The target is a DUF86 domain-containing protein from Bacteroidota.

Target sequence: MRDERVYMQDIIESIELIFNYIGEKTEFEFSQNLLIQDAVYRSFEIIGEATANLSEEFRQKYPEVEWRLMRAMRNKLAHEYFGISSQTIYNTVQQNLPVLLTKLRHIYLSL

Starting antibody Fv, with its heavy and light chains each numbered sequentially: VH: QITLKESGPTLVKPTQTLTLTCTFSGFLLSRRGLDVSWIRQPPGKALEWLALIFFNNDKHNNPSLKSRLTVTKDTSKNQVVLTMTNMDPVDTATYYCARVTYTGSLNYWGQGTLVTVSS VL: DIQMTQSPSSLSTSVGDRVTITCRASQGINIRVAWYQQKPGKAPKLLIYEASKLQSGVASRFSGSGSGTDFTFTISSLQPEDVATYFCQQVKDYPQTFGQGTKLEIK

Here is the predicted structure of the unmutated complex.
């Protein structure tokens, strides 16, 4: 099944899982928990793969979403920034994901 | 776990303005994209959807109430505020706030607060 | 506005019976329906979302089906604790209207 709704669900649920994994942890607490860091990594991988499975036509319909960055996040975390600081991951989650989630929710509700 | 609680006056006179506050615990509005709806229920009657405010501050109000409704949020206090002007006895109801999921469903509800409008 | 017409308005049946409640939307809403249970003096509780998906922690005797305009909520085997009023809600368009409710009683 290659319904765009399914890929959008995967993206949204993975973002929500990232929030749940981190919970109310401070940046320092996050930096000390390698298991949670790995879970967050995995969630970004799912987000990137689901974004890549969305059609180009669909992505072009919603230019308010930074689709390229969502696809690239997996590569940044896994390949180019092996050992990337937990601070960078934490800040991305806290500062960028809430606004992105809102945009994605609006789109999902219109499908 | 997220909990929501409505607070505000329980008795309001006709023509007055009602202000209700929804306070969240176990969740920070500033850290998560939380979308909130207000719903009311007159005693013994059906639920009526009032408003929705998205995390990005986009808003939708029930058009049947026109400009009487204002919904705002204060992320520093973990609060969403409903203001309803020109109250009338027909507005007597239990008022709820609820968390809106990405599917549009309301998965966490406050306990509700009964607001009575009478002279 | 999209109207949700719920039927029946009340229902009385026996423990163990199958219960069926329907909602009809005044226009197509795809699967954008949620179902709620409300016990006296309590806030509603979400049971079913996206027409057929069971909310976490909800008993498996509850189910939903349908798409488009016609939706069905089912309790496969009524239990005493299921005495409540049940509401459907469309979440396709604003205002996100509720059905008028179905009061379910035993006997």
């Amino acid at each position: 099944m290659r319904d765009e709704r399914v890929y959008m669900q995967d993206i949204i649920e993975s973002i929500e899982l990232i929030f749940n994994y981190i919970g109310e942890k401070t940046e320092f607490e996050f930096s000390q928990n390698l298991l949670i860091q790995d879970a967050v990594y995995r969630s970004f991988e799912i987000i990137g793969e689901a974004t890549a499975n969305l059609s180009e036509e669909f992505r072009q319909k919603y230019p308010e979403v930074e689709w390229r960055l969502m696809r690239a996040m997996r590569n940044k975390l896994a390949h180019e920034y092996f050992g990337i600081s937990s601070q960078t991951i934490y800040n991305t989650v806290q500062q960028n994901l809430p606004v992105l989630l809102t945009k994605l929710r609006h789109i999902y509700l219109s499908l | 776990q997220i909990t929501l609680k409505e607070s505000g006056p329980t008795l309001v006179k006709p023509t007055q303005t009602l202000t209700l506050t929804c306070t969240f615990s176990g969740f920070l509005l500033s850290r998560r994209g939380l979308d909130v709806s207000w719903i009311r229920q007159p005693p013994g009657k059906a639920l009526e959807w009032l408003a929705l405010i998205f995390f990005n501050n986009d808003k939708h109000n029930n058009p049947s109430l026109k400009s009487r409704l204002t919904v705002t949020k204060d992320t520093s206090k973990n609060q969403v505020v409903l203001t309803m002007t020109n109250m009338d006895p027909v507005d007597t109801a239990t008022y709820y706030c609820a968390r809106v999921t990405y599917t549009g469903s309301l998965n966490y509800w406050g306990q509700g607060t009964l607001v009575t409008v009478s002279s | 506005d999209i109207q949700m017409t719920q039927s029946p308005s009340s229902l009385s049946t026996s423990v163990g019976d199958r219960v069926t409640i329907t909602c009809r939307a005044s226009q197509g809403i795809n699967i954008r329906v949620a179902w709620y249970q409300q016990k006296p003096g309590k806030a509603p509780k979400l049971l079913i979302y996206e027409a057929s998906k069971l909310q976490s922690g909800v008993a498996s005797r509850f189910s939903g089906s349908g798409s488009g305009t016609d939706f069905t909520f089912t309790i496969s085997s009524l239990q005493p604790e299921d005495v409540a009023t049940y509401f459907c809600q469309q979440v396709k368009d604003y205002p996100q209207t509720f059905g008028q409710g179905t009061k379910l009683e035993i006997k």

Every structure and every effect on binding described here is a computed prediction, not a measurement.

## Candidate 1

The predicted effect of heavy F54N + F55S on binding is roughly null, so the starting antibody remains the working design. In CDR-H2, heavy F54 rests against target H106 and L109, and heavy F55 against target P98. Their small polar replacements only graze target T102, and neighboring heavy N56 and D58 lose their packing. Meanwhile, light N30 and R32 gain hydrogen bonds to the target backbone, which may offset these losses.

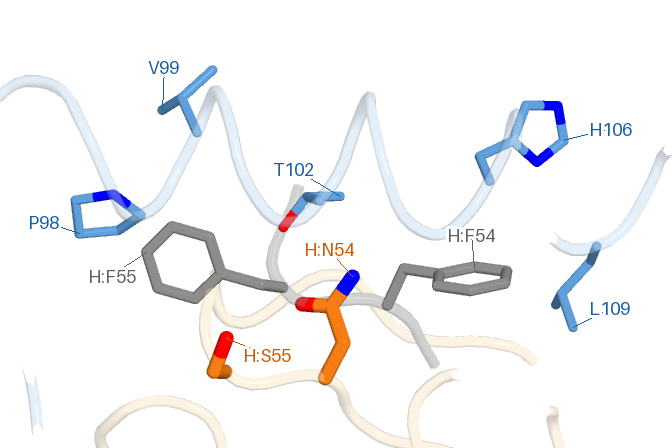
Heavy F54N + F55S near target P98, T102, H106 and L109, with old side chains in gray, new ones in orange and target residues in blue. Each close-up shows one of several predicted models, with close polar atoms joined by dashes; the text follows the consensus of the predictions, so the two can differ.

## Candidate 2

The computed binding call for heavy T103A + light R32F is a large loss. Heavy T103 in CDR-H3 only brushes target Y108 and L109, whereas light R32 in CDR-L1 lies against target Y108 and hydrogen-bonds to its backbone. Phenylalanine's side chain cannot make that bond, so the light mutation is the likelier cause, although the variant has no reliable pose to inspect.

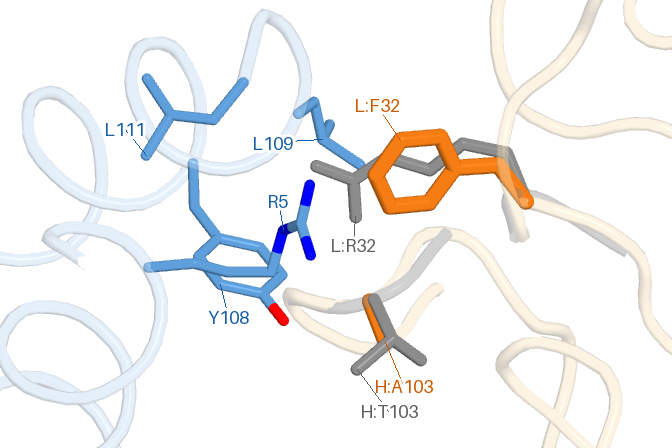
Heavy T103A + light R32F, overlaid on the earlier pose, with target R5, Y108, L109 and L111.

## Candidate 3

For heavy F54Y + Y102F, the predicted binding outlook is strongly negative. Heavy Y102 in CDR-H3 sits among target Q9, I12, E13, R105 and Y108, and hydrogen-bonds to E13. Phenylalanine keeps the ring but drops the hydroxyl, while heavy F54Y adds a hydroxyl near target H106 and L109. The missing hydrogen bond is a plausible cause, but the new contacts are uncertain.

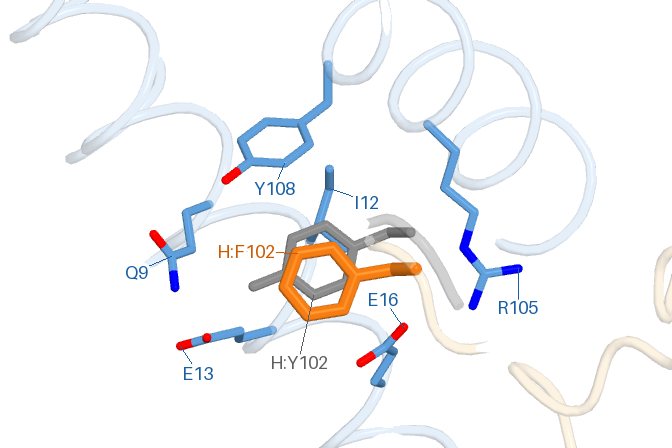
Heavy Y102F among target Q9, I12, E13, R105 and Y108.

## Candidate 4

For heavy F55M + light R32F, we'd expect binding to be much weaker than the working design's. A flexible chain replaces the heavy F55 ring on target P98, and light position 32 again loses its hydrogen-bond donor near target Y108. No dependable placement emerges. Both candidates carrying light R32F fare badly, which casts suspicion on it without isolating it.

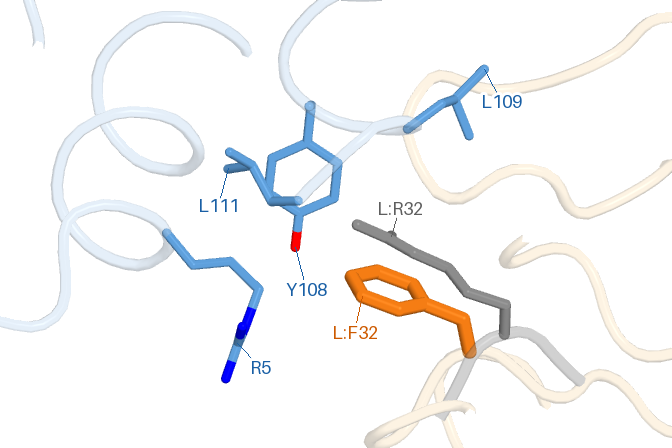
Light R32F beside target R5, Y108, L109 and L111.

## Candidate 5

The modelled effect of heavy N56M + G104P on binding is highly unfavorable. Heavy N56 leans on target T102 and heavy G104 skims target L109, but the variant cannot be placed with confidence. Methionine may be too long for its site, or proline may restrict a CDR-H3 backbone that needs glycine's freedom.

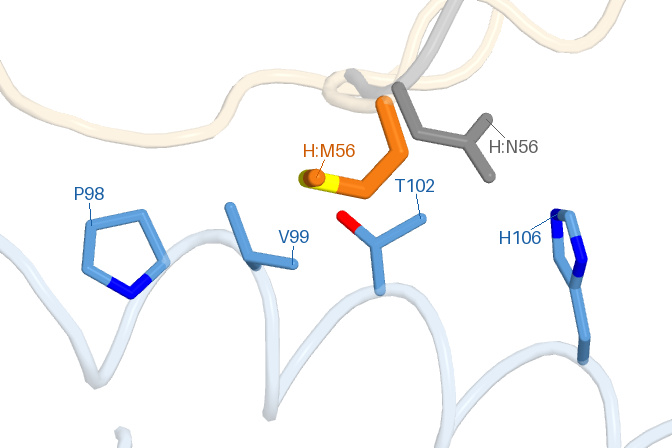
Heavy N56M, overlaid on the earlier pose, near target P98, V99, T102 and H106.

## Candidate 6

The binding call for heavy G33L + D35S is a steep predicted loss. Both CDR-H1 residues hold target R105, heavy G33 through a backbone hydrogen bond and heavy D35 through a salt bridge. Serine removes the negative charge that complements the arginine, and leucine adds bulk where there was no side chain. Either could dislodge R105, though the resulting geometry is unresolved.

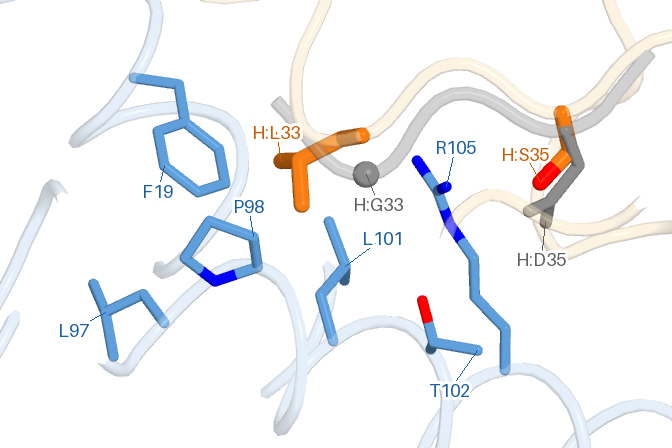
Heavy G33L + D35S, overlaid on the earlier pose, with target F19, P98, L101 and R105.

## Candidate 7

Heavy R32Y + Y102M has a sharply negative computed binding outlook. In the working design, heavy R32 lies against target F19, a contact tyrosine could in principle supply. Methionine, however, has neither the ring that heavy Y102 sets between target I12, R105 and Y108 nor the hydroxyl for target E13. That seems the costlier change, but there is no trustworthy pose to confirm it.

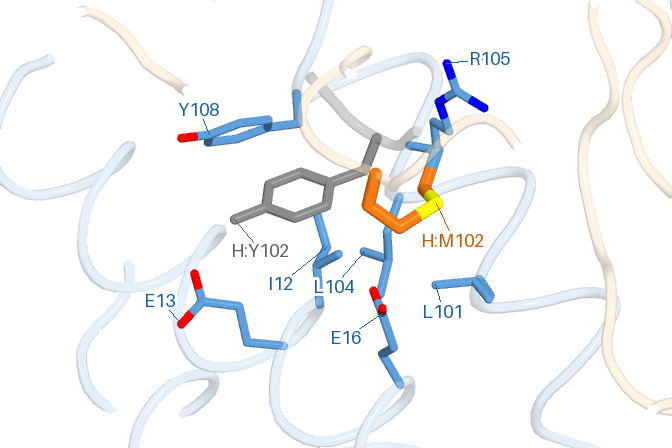
Heavy Y102M among target I12, E13, E16, R105 and Y108.

## Candidate 8

With heavy Y102F + light R32H, we'd expect far weaker binding than the working design offers. Heavy position 102 again loses the hydroxyl that serves target E13. Histidine can donate a hydrogen bond, but it is shorter than arginine and may not reach the backbone of target Y108. Two polar anchors are thus at risk together, and the antibody's placement becomes uncertain.

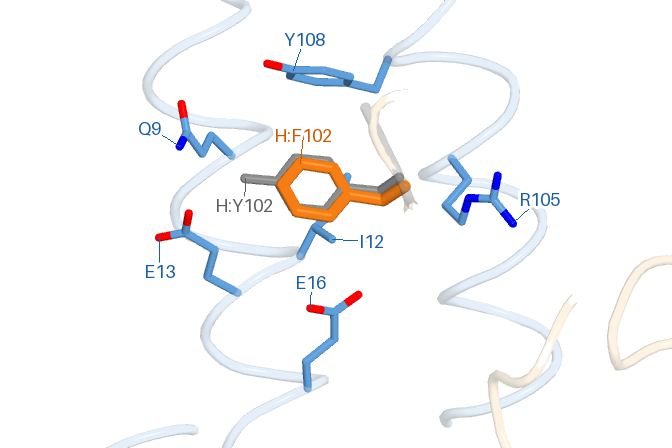
Heavy Y102F with target Q9, I12, E13, E16, R105 and Y108.

## Candidate 9

The predicted effect of heavy D35A + G104D on binding is strongly unfavorable. Alanine cannot form the salt bridge to target R105, and the new aspartate puts a charge where glycine sat close to hydrophobic target L109. No convincing pose results. The net charge is unchanged, which suggests that it matters where the acid sits.

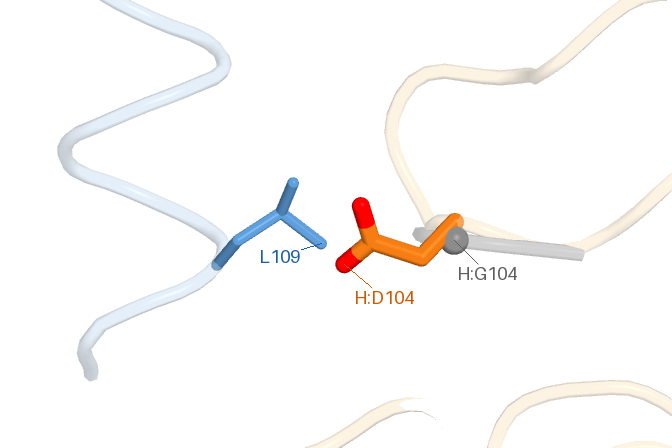
Heavy G104D, overlaid on the earlier pose, beside target L109.

## Candidate 10

For light R32I + Y94I, the modelled binding call is a major loss. Light Y94 in CDR-L3 has only a glancing contact with target L109, while light R32 both packs and hydrogen-bonds at target Y108. Short, branched isoleucine lacks arginine's reach and polar tip, a possible explanation that the poorly defined complex leaves open.

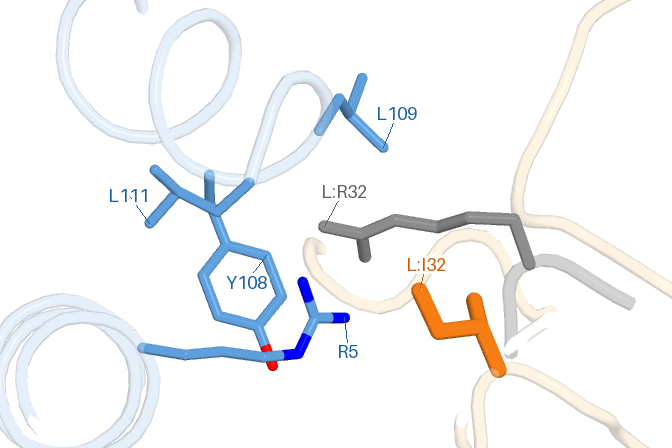
Light R32I near target R5, Y108, L109 and L111.

## Candidate 11

The predicted binding outlook for heavy L28S + R31T is about neutral, and the working design stays. Heavy position 28 trades packing on target E24 for packing on G23 in the same loop. Heavy R31 brushes several target residues, and threonine keeps just a faint touch on F19. Elsewhere, light N30 gains a hydrogen bond to the backbone of target L111, and heavy F54 loses its packing on target L109. This edge of CDR-H1 appears to tolerate small polar residues.

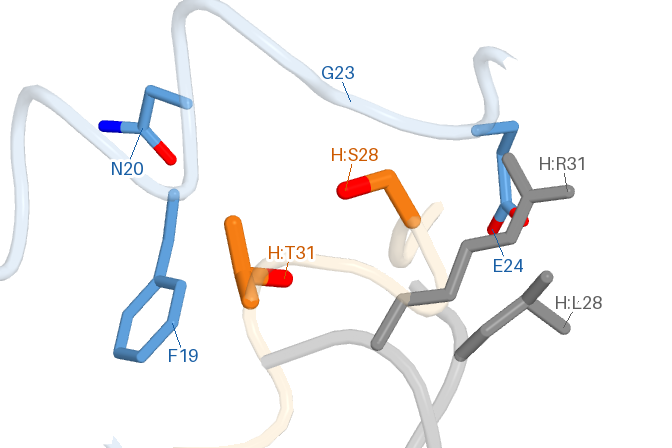
Heavy L28S + R31T, with the old binder overlaid on the new pose, near target F19, N20, G23 and E24.

## Candidate 12

For heavy R32P + L34I, we'd expect binding to be much stronger than the working design's, and both mutations are carried forward. Heavy R32 packed against target F19, whereas proline meets both F19 and P98. Its compact nonpolar ring plausibly suits this hydrophobic patch and may stiffen CDR-H1. Heavy L34 grazed target R105, and isoleucine makes no lasting contact, so any contribution it makes is probably indirect.

Around them, heavy V100 gains a backbone hydrogen bond to target R105, and heavy R99 no longer holds its positive charge close to that arginine. Light I31 picks up packing on target R5, while heavy D58 stops packing on target H106. Neither mutation can take the credit alone.

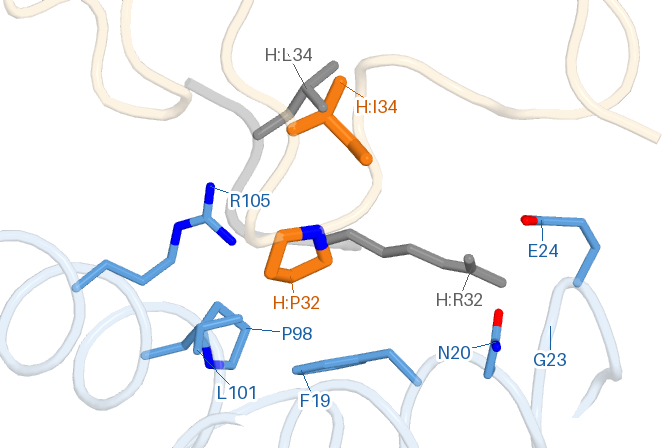
Heavy R32P + L34I with target F19, P98, L101 and R105.

## Candidate 13

The computed effect of heavy F54L + light S52D on binding is favorable, and both mutations join the working design. Leucine gives up the packing of heavy F54 on target H106 and L109, and light position 52 in CDR-L2 has no stable target contact before or after. Contacts at the mutated sites therefore do not explain the gain.

It may come from a shift nearby. Heavy F55 now also packs against target L101 and T102, and light N30 hydrogen-bonds to the backbone of target L111. In exchange, heavy N56 loses its packing on target T102, and heavy D58 and V100 lose their hydrogen bonds to target H106 and R105, respectively.

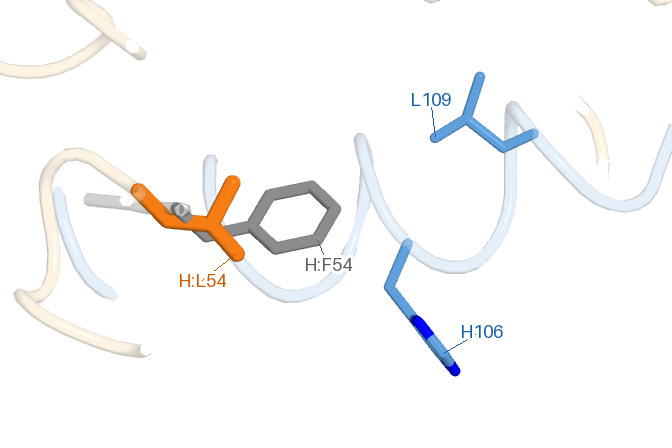
Heavy F54L beside target H106 and L109.

## Candidate 14

The predicted binding call for heavy P32G + light I31P is a large loss against the updated working design. Where heavy P32 packed on target F19 and P98, glycine scarcely reaches F19, and heavy R31 loses its packing there too. Light P31 still meets target R5, as isoleucine did, but adjacent light N30 loses its bond to target L111. Both an uncovered hydrophobic patch and an altered CDR-L1 may contribute.

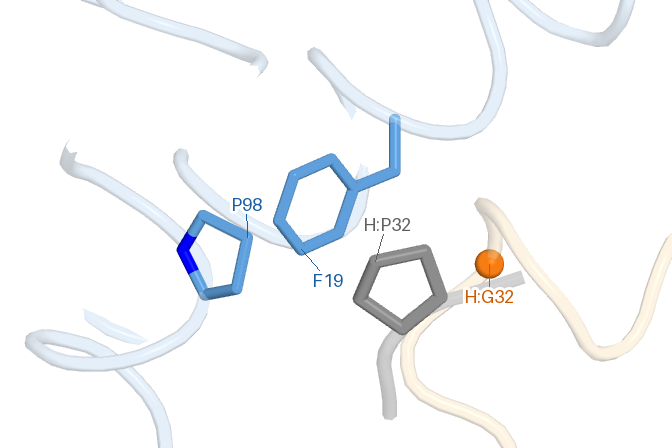
Heavy P32G near target F19 and P98.

## Candidate 15

The modelled binding outlook for heavy F55I + light E50M is very negative. The heavy F55 ring spans target P98, L101 and T102, a surface isoleucine may be too small to cover. Light E50 in CDR-L2 hydrogen-bonds to target Q9 and Y108 and packs against the latter. Methionine might keep the packing but would be a poor partner for those bonds, although the variant's contacts cannot be read reliably.

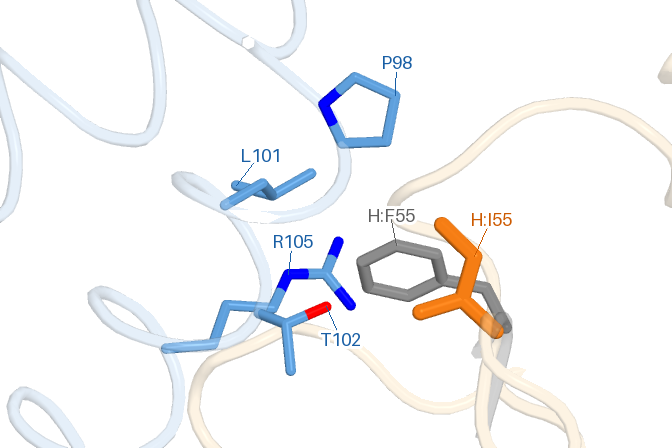
Heavy F55I, overlaid on the earlier pose, with target P98, L101, T102 and R105.

## Candidate 16

We'd expect heavy Y102W + light R32E to bind far more weakly than the working design. Tryptophan is bulkier than heavy Y102 and lacks its hydroxyl for target E13. Light R32 by now hydrogen-bonds to the backbone of target Y108, L109 and L111. Glutamate might seem a better neighbor for positive target R5, but it cannot donate to backbone carbonyls. Any charge benefit appears to be outweighed, and no clear binding mode is predicted.

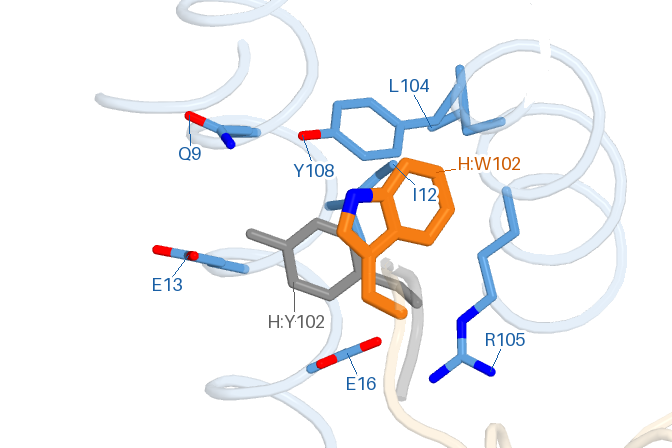
Heavy Y102W, overlaid on the earlier pose, among target I12, E13, R105 and Y108.

## Candidate 17

The predicted effect of heavy F55E + light R32W on binding is severely unfavorable. Glutamate brings a charge to the largely nonpolar surface of target P98, L101 and T102 that phenylalanine covered. Tryptophan offers bulk near target Y108 and L109, but is unlikely to reproduce arginine's spread of hydrogen bonds. With the pose in doubt, either mutation could be responsible.

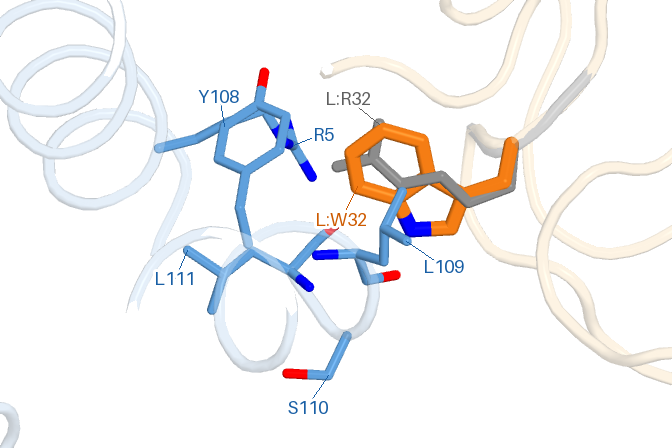
Light R32W, overlaid on the earlier pose, near target R5, Y108, L109 and L111.

## What the predictions favor

The best design overall is candidate 13, which carries heavy R32P + L34I + F54L and light S52D. Its predicted binding is far better than the starting antibody's, and its interface is modelled with confidence.

Final sequence: VH: QITLKESGPTLVKPTQTLTLTCTFSGFLLSRPGIDVSWIRQPPGKALEWLALILFNNDKHNNPSLKSRLTVTKDTSKNQVVLTMTNMDPVDTATYYCARVTYTGSLNYWGQGTLVTVSS VL: DIQMTQSPSSLSTSVGDRVTITCRASQGINIRVAWYQQKPGKAPKLLIYEADKLQSGVASRFSGSGSGTDFTFTISSLQPEDVATYFCQQVKDYPQTFGQGTKLEIK

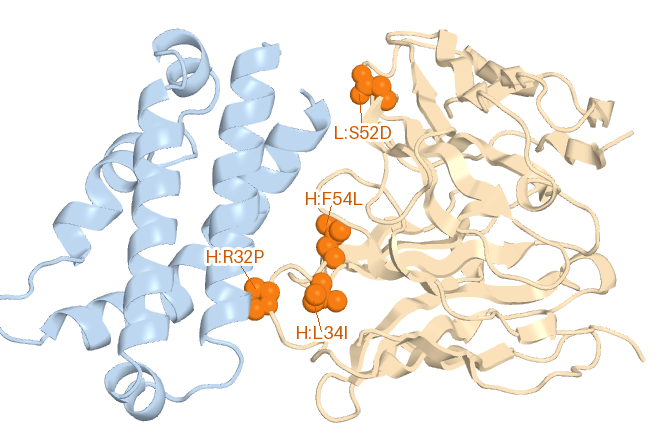
The whole final complex, with the target in pale blue, the binder in pale orange and side chains that differ from the start as orange spheres.

Because the mutations come in pairs, preferences at single positions are inferences. At the center, the predictions favor tyrosine at heavy 102, packing among target I12, R105 and Y108 and bonding to E13. They also favor glycine at heavy 33 and aspartate at heavy 35 to hold target R105. The hydrophobic patch of target F19, P98 and L101 is best served by proline at heavy 32, accompanied by isoleucine at heavy 34, and by phenylalanine at heavy 55.

On the light chain, the favored residues are arginine at 32, whose long side chain bonds to the backbone at the target's C-terminal end despite nearby target R5, and glutamate at 50, which bonds to target Q9 and Y108. Heavy 28, 31 and 54 look more forgiving, at least in the backgrounds tried. The predictions argue against replacing heavy Y102 or light R32 even with similar residues, removing the acid that faces target R105, or putting glycine at heavy 32 or a negative charge at heavy 55.